# Designing a minibinder against mouse alpha-2-HS-glycoprotein

A site built mostly from loops poses a double chemical problem: a binder must cover exposed nonpolar side chains while leaving the neighboring backbone groups with hydrogen-bond partners. Here the site lay on the cystatin fetuin-A-type domain of mouse alpha-2-HS-glycoprotein, and the binder was a three-helix protein of 81 residues.

Target sequence: KLCPRCPLLTPFNDTNVVHTVNTALAAFNTQNNGTYFKLVEISRAQNVPLPVSTLVEFVIAATDCTAKEVTDPAKCNLLAEKQHGFCKANLMHNLGGEEVSVACKLF

Starting binder: DDEEDLEEMKEYVRELKEQIKKHPRPMKYERDRVMEMYRNIIEYLKEEIEEFKGSELEKEYKELYKMIKDLFADLLKKLDQ

Modelled complex:
């Protein structure tokens, strides 16, 4: 029997996965008015067919930039002191657009 | 259980109707995403209709199927403007 509400493991290079991680990280950096964080790696990714959504878990690390001052993220370097975060995010497609939720724990 | 699954689908359809009412111009919707949502819902409803053939649940799922077809037919027309 089909399980359309069940999460399905998805490759990390899937377009929806990459989009979800980028959207969630941007949202976290916007909410976090301090250090700017960059993606280190994706650790889990799943697509849900019904409702259409993408679940991701990923690791972030602090950079030498602040979120409000960053102009070119490529110039932000990961800090040697290596504050890291673990994030879980959900990007859901509904008829009004995309809705993202992200929660990160920092270490 | 079967009754909880039906109630969850009813709630989901209600939410979709409210989303369309709230956003009558679907400029935020991508056609590919709308088609994916439609295809996934219709495929699920077809399977439930066949599974519950001859029972009271069949009628309920058929009503949801018709509602979804009408809802997305109208939405897809708006996207093609």
């Amino acid at each position: 029997k089909l399980c359309p509400r069940c999460p399905l493991l998805t490759p990390f290079n899937d377009t929806n996965v990459v989009h979800t991680v980028n959207t969630a990280l941007a949202a976290f950096n916007t909410q976090n008015n301090g250090t700017y964080f960059k993606l280190v790696e994706i650790s889990r990714a799943q697509n849900v067919p019904l409702p259409v959504s993408t679940l991701v878990e990923f690791v972030i690390a602090a950079t030498d930039c602040t979120a409000k001052e960053v102009t070119d993220p490529a110039k932000c370097n990961l800090l040697a002191e290596k504050q890291h975060g673990f994030c879980k995010a959900n990007l859901m497609h509904n008829l009004g657009g995309e809705e993202v939720s992200v929660a990160c724990k920092l270490f | 259980d079967d009754e909880e699954d039906l109630e969850e689908m009813k709630e989901y359809v209600r939410e979709l109707k409210e989303q369309i009412k709230k956003h009558p111009r679907p400029m935020k919707y991508e056609r590919d995403r709308v088609m994916e949502m439609y295809r996934n819902i219709i495929e699920y409803l077809k399977e439930e209709i066949e599974e519950f053939k001859g029972s009271e649940l069949e009628k309920e799922y058929k009503e949801l199927y018709k509602m979804i077809k009408d809802l997305f037919a109208d939405l897809l027309k708006k996207l093609d403007q």

The binder's first two helices lay across three stretches of the target: Lys1 to Arg5, the nonpolar run from Pro49 to Val52, and His93 to Gly96. Each trial altered the best design so far, called the reference, and was compared with it. All structures and outcomes were computed predictions, and none was measured in a laboratory.

## Trial 1: Tyr29→Lys + Ile41→Ala + Glu47→Ser

On the binder's second helix, Tyr29 had rested against target Leu95 and Gly96, Ile41 against target Leu50, and Glu47 against target Leu2. The variant ranked lower than the starting design. It could not be placed reliably on the target. Changing contacts on all three stretches may have been too disruptive, but no single substitution could be blamed.

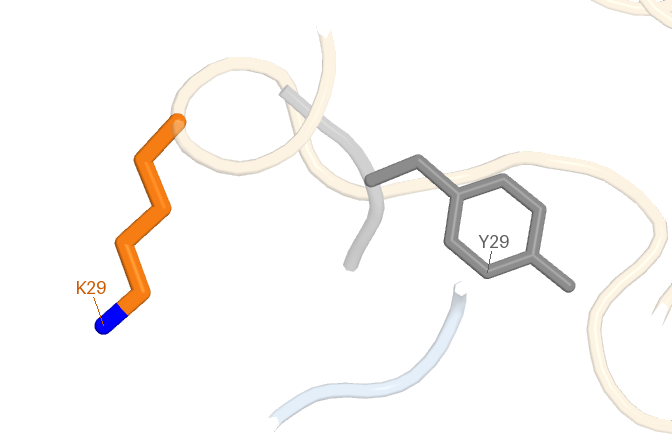
Tyr29→Lys, with the old binder overlaid on the new pose: old side chains are gray, new ones orange and target residues blue, though none is near enough to appear here. Only one of the repeated predictions is pictured each time, with dashes for its possible hydrogen bonds; the text counts only contacts that most of the models share.

## Trial 2: Met9→Tyr + Leu16→Trp

In the first helix, Met9 had grazed target Leu50, and Leu16 had leaned on target Leu95. The calculation disfavored the pair. No dependable binding arrangement emerged, possibly because the aromatic rings needed more room than this helix face offered.

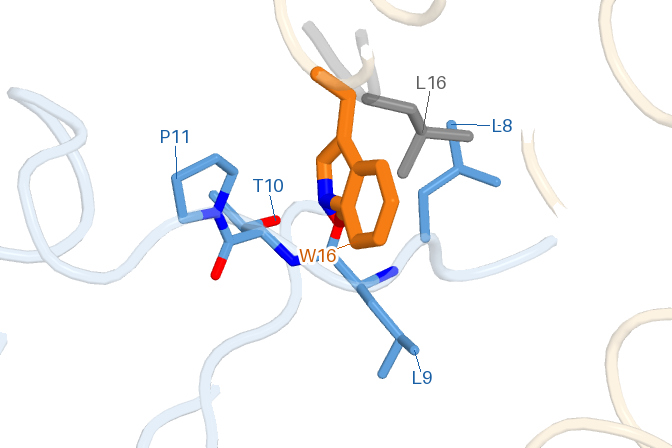
Leu16→Trp near target Leu8, Leu9, Thr10 and Pro11, with the old binder overlaid on the new pose.

## Trial 3: Tyr29→Phe + Arg33→Thr

Binder Tyr29 had covered target Leu95 and Gly96, while Arg33, a helical turn away, had hydrogen-bonded to target Asn16 and His93. The ranking hardly moved, and the starting design remained the reference. The variant's placement was uncertain, so contacts could not explain why losing a hydroxyl and a guanidinium group made so little difference.

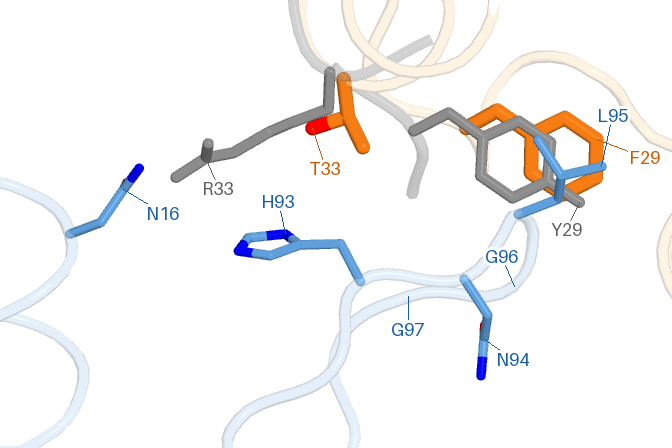
Tyr29→Phe + Arg33→Thr with target Asn16 and His93 through Gly97.

## Trial 4: Glu30→Arg + Ile41→Ala + Glu50→Lys

Of these second-helix residues, only Ile41 had held a steady contact, with target Leu50. This combination ranked higher and became the reference.

Arg30 lay against target Gly97 and hydrogen-bonded to the backbone of target Asn94 and Gly97. Arginine can donate hydrogen bonds to backbone carbonyls, as charged glutamate cannot, making it a plausible but unisolated source of the gain. Ala41 only brushed target Leu50, Lys50 found no partner, and binder Tyr29 lost touch with target Leu95.

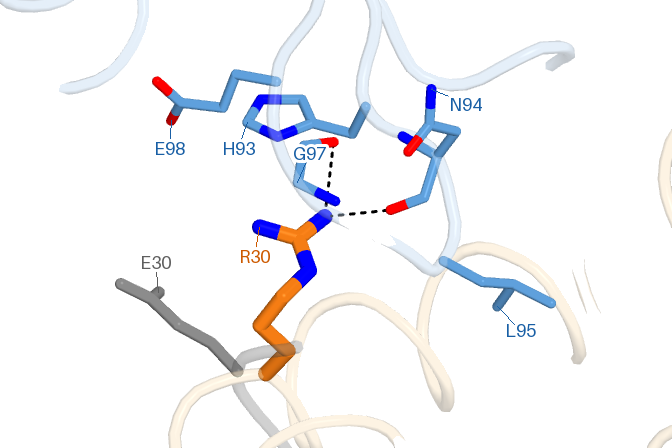
Glu30→Arg with target His93, Asn94, Leu95, Gly97 and Glu98.

## Trial 5: Arg33→Gln + Val34→Trp

Binder Arg33 had bonded to target Asn16 and lain against His93, while its neighbor Val34 had just reached target Leu95. The variant ranked far lower. Its position on the target was unresolved. Tryptophan may have crowded the target loop, although the loss of arginine's reach and charge could also have contributed.

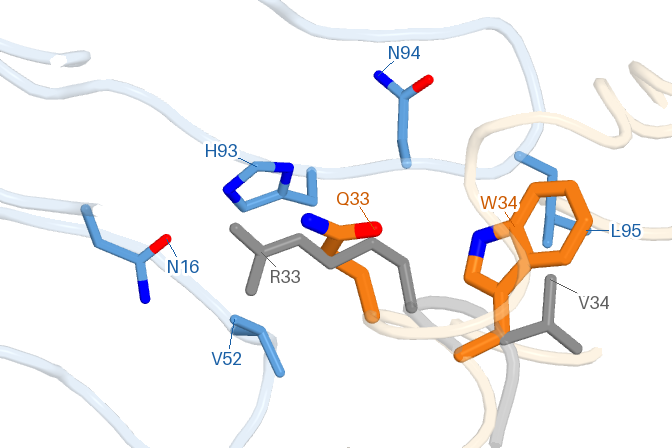
Arg33→Gln + Val34→Trp with target Asn16, Val52 and His93 through Leu95.

## Trial 6: Arg30→His + Arg33→Tyr + Ala41→Met

Arg30 had engaged the target backbone at Asn94 and Gly97, Arg33 had met target Asn16 and His93, and Ala41 had skimmed target Leu50. The calculation probably disfavored this set, and it was not kept.

His30 preserved the backbone hydrogen bonds, Tyr33 still bonded to target Asn16, and Met41 settled on target Leu50. The salt bridge to target Arg5 passed from binder Glu8 to Glu15. These reasonable contacts offered no clear explanation for a decline.

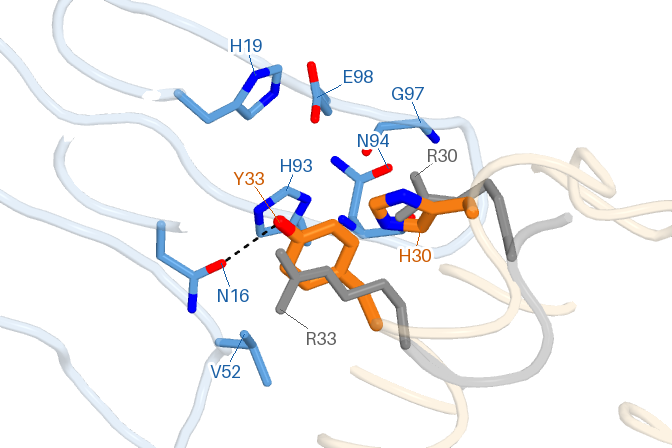
Arg30→His + Arg33→Tyr among target residues including Asn16, Val52, His93, Asn94 and Gly97.

## Trial 7: Gln19→Leu + Asn40→Phe + Ala41→Phe

Gln19 in the first helix had hydrogen-bonded to the backbone of target Leu95, and Asn40 in the second to that of target Pro49. Ala41 had lightly touched target Leu50. The design was strongly disfavored, and no trustworthy complex was predicted. Leucine and phenylalanine side chains cannot replace an amide's hydrogen bonds, and adjacent rings may also have overfilled the interface.

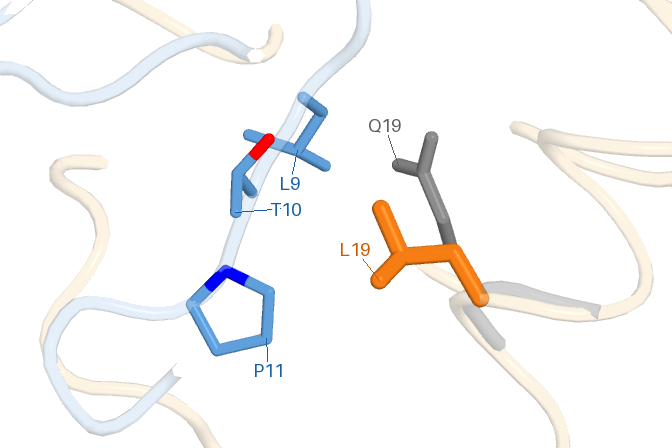
Gln19→Leu near target Leu9, Thr10 and Pro11, with the old binder overlaid on the new pose.

## Trial 8: Leu16→Trp + Val34→Phe + Glu36→Tyr

In the reference, Leu16 and Val34 had both grazed target Leu95, and Glu36 had rested on target Val52. The aromatic replacements ranked lower. Their contacts could not be assigned with confidence. As in trials 2 and 5, too much bulk around target Leu95 was a possible cause.

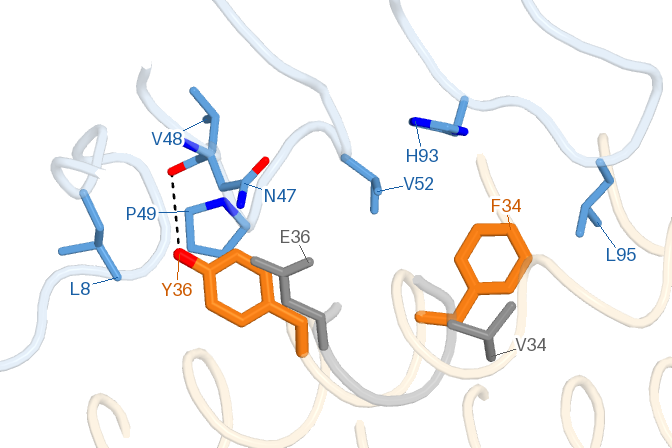
Glu36→Tyr + Val34→Phe near target residues including Pro49, Val52, His93 and Leu95, with the old binder overlaid on the new pose.

## Trial 9: Arg30→Gln + Arg33→Lys + Glu36→Gln

Along the second helix, Arg30 had bonded to target Asn94 and Gly97, Arg33 had contacted target Asn16 and His93, and Glu36 had touched target Val52. The result ranked about level with the reference, which was retained.

Gln30 hydrogen-bonded to the backbone of target Asn94 and Leu95, Lys33 stayed against target His93, and Gln36 stayed against target Val52. Another hydrogen-bond donor apparently could serve at position 30, at least in this combination.

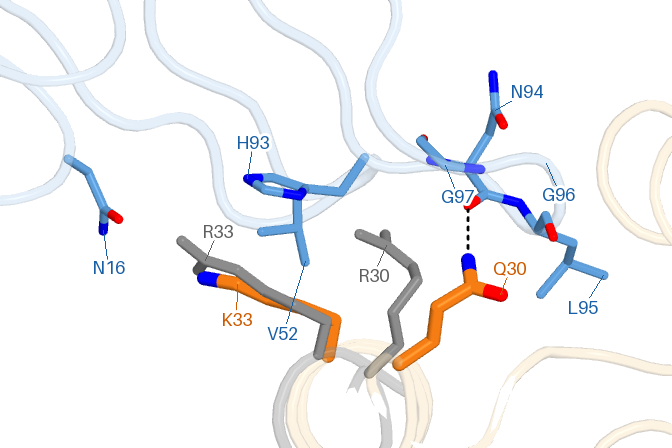
Arg30→Gln + Arg33→Lys with target Asn16, Val52 and His93 through Gly97.

## Trial 10: Met27→Pro + Asp32→Gly + Arg33→Lys

Neither Met27, in the loop before the second helix, nor Asp32, within that helix, had a steady target contact. Arg33 had reached target Asn16 and His93. The calculation favored the variant, and all three substitutions were carried forward.

Pro27 lightly met target Leu95 and Gly96, Gly32 made no lasting contact, and Lys33 lay on target His93 without the bond to Asn16. These contacts did not account for the gain. Proline restricts backbone motion, so a better-shaped binder loop was one possibility.

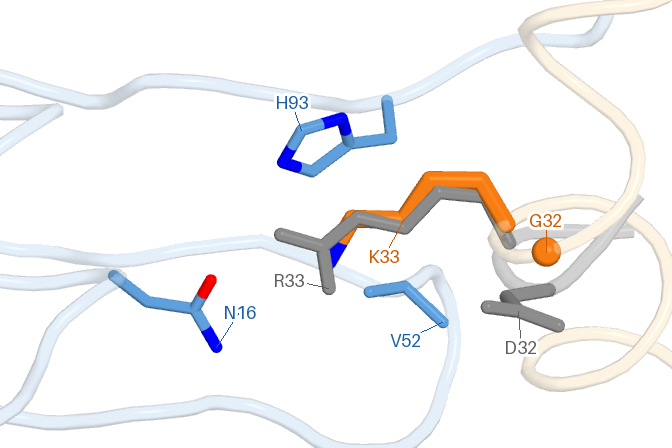
Arg33→Lys + Asp32→Gly with target Asn16, Val52 and His93.

## Trial 11: Pro27→Tyr + Lys33→Tyr

Pro27 had sat at the edge of target Leu95 and Gly96, and Lys33 against target His93. With tyrosine at both positions, the design ranked lower.

Tyr27 formed a main-chain hydrogen bond with the backbone of target Leu95, and Tyr33 kept the contact with target His93. However, binder Leu16 and Met37 left target Leu95, and Arg30 lost its bond to target Gly97. The new interaction may have come at the expense of the surrounding fit.

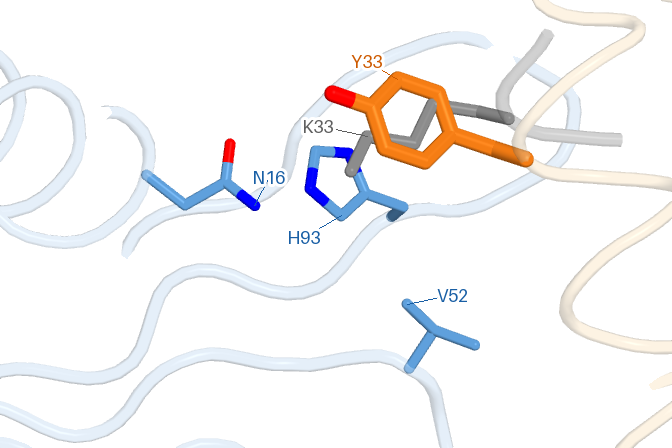
Lys33→Tyr with target Asn16, Val52 and His93.

## Trial 12: Glu8→Gln + Tyr12→Val

On the first helix, Glu8 had lain along target Arg5, and Tyr12 had covered target Leu50 and Pro51. This pair was disfavored by the calculation.

Gln8 remained beside target Arg5, while Val12 touched target Arg5 and Leu50 but not Pro51. Binder Tyr44 also lost target Leu50, and binder Leu16 and Met37 lost target Leu95. Valine was perhaps too small to replace a broad ring, though removing a negative charge near the target's arginine may also have mattered.

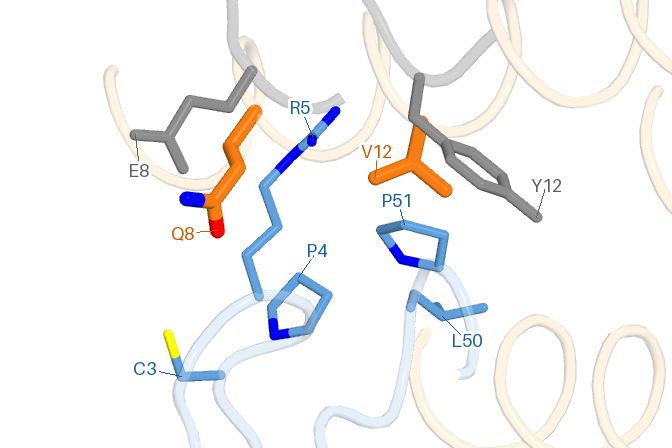
Tyr12→Val + Glu8→Gln with target Cys3, Pro4, Arg5, Leu50 and Pro51.

## Trial 13: Val34→Ile + Lys78→Arg

Val34 had made only glancing contact with target Leu95, and Lys78 in the third helix had no steady partner. The variant ranked slightly higher and became the reference.

Ile34 now nestled against target Leu95, while Arg78 remained unengaged. Binder Met37 shifted from target Leu95 to His93 and Asn94, and binder Pro27 settled on target Gly96. One added carbon plausibly filled a small gap for which the rings tried earlier had been too large.

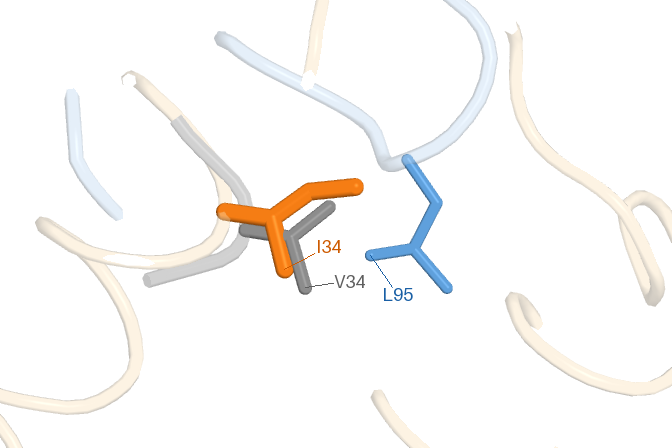
Val34→Ile beside target Leu95.

## Trial 14: Glu36→Gln + Glu43→Ser + Leu79→Ile

Glu36 had touched target Val52, whereas Glu43 in the same helix and Leu79 near the binder's end had no persistent contact. The ranking was essentially unchanged, so the reference stayed. Gln36 still met target Val52, and the other two gained no contacts. As in trial 9, the charge at position 36 seemed dispensable, consistent with its nonpolar partner.

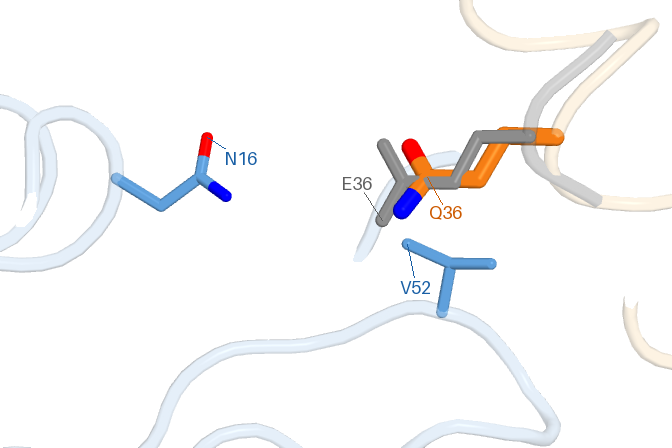
Glu36→Gln with target Asn16 and Val52.

## Trial 15: Arg25→His + Leu75→Ile

Arg25, in the binder's loop, had lacked a steady contact, while Leu75 had reached target Leu95 from the third helix. The calculation favored this pair, and both were kept.

Ile75 still touched target Leu95, and His25 had no stable partner. Binder Ile20 and Tyr44 lost their contacts with target Leu95 and Leu50, respectively. The contacts left the gain unexplained, although a subtle change in packing or loop shape was possible.

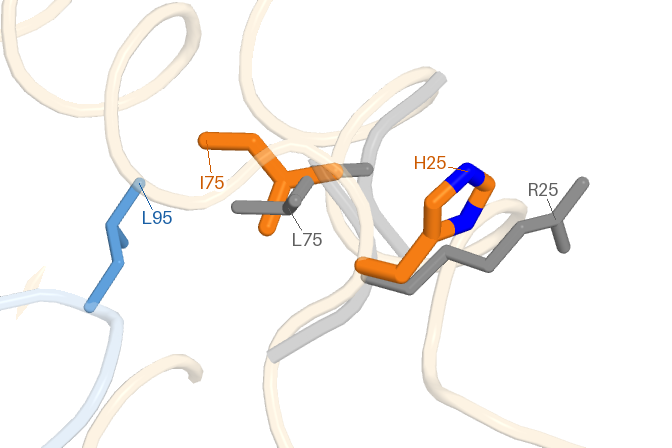
Leu75→Ile + Arg25→His with target Leu95.

## The resulting design

The best design combined the substitutions of trials 4, 10, 13 and 15. It ranked far higher than the start, and its interface was predicted with moderate confidence.

Final binder: DDEEDLEEMKEYVRELKEQIKKHPHPPKYRRGKIMEMYRNAIEYLKEEIKEFKGSELEKEYKELYKMIKDLFADILKRLDQ

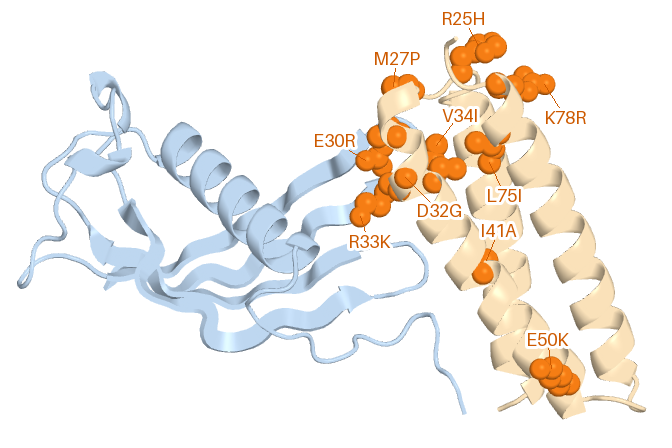
The whole final complex, with the target pale blue, the binder pale orange and side chains that differ from the start as orange spheres.

## What this target wants from a binder

Because substitutions always came in groups, preferences at single positions remained inferences. The predictions favored a close-fitting nonpolar surround for target Leu95, including binder Ile34 and Ile75, with Pro27 against target Gly96. They also favored hydrogen-bonding side chains facing the target's backbone: Gln19 for target Leu95, Arg30 for target Asn94 and Gly97, and Asn40 for target Pro49. Lysine suited position 33, where it finally contacted both target His93 and Asn16.

Across the rest of the site, the favored design kept aromatic Tyr12 over target Leu50 and Pro51, Met9 and a small Ala41 beside target Leu50, Met37 on target Val52, and Tyr44 on target Leu2 and Pro4. Acidic Glu8 and Glu15 faced target Arg5, while position 36 accepted glutamate or glutamine.

The predictions disfavored combinations that put large rings at binder positions 16 or 34, made positions 19 and 40 nonpolar, shrank Tyr12, or placed tyrosine at both 27 and 33. Overall, they favored covering the target's leucines without crowding them and keeping polar partners along its backbone.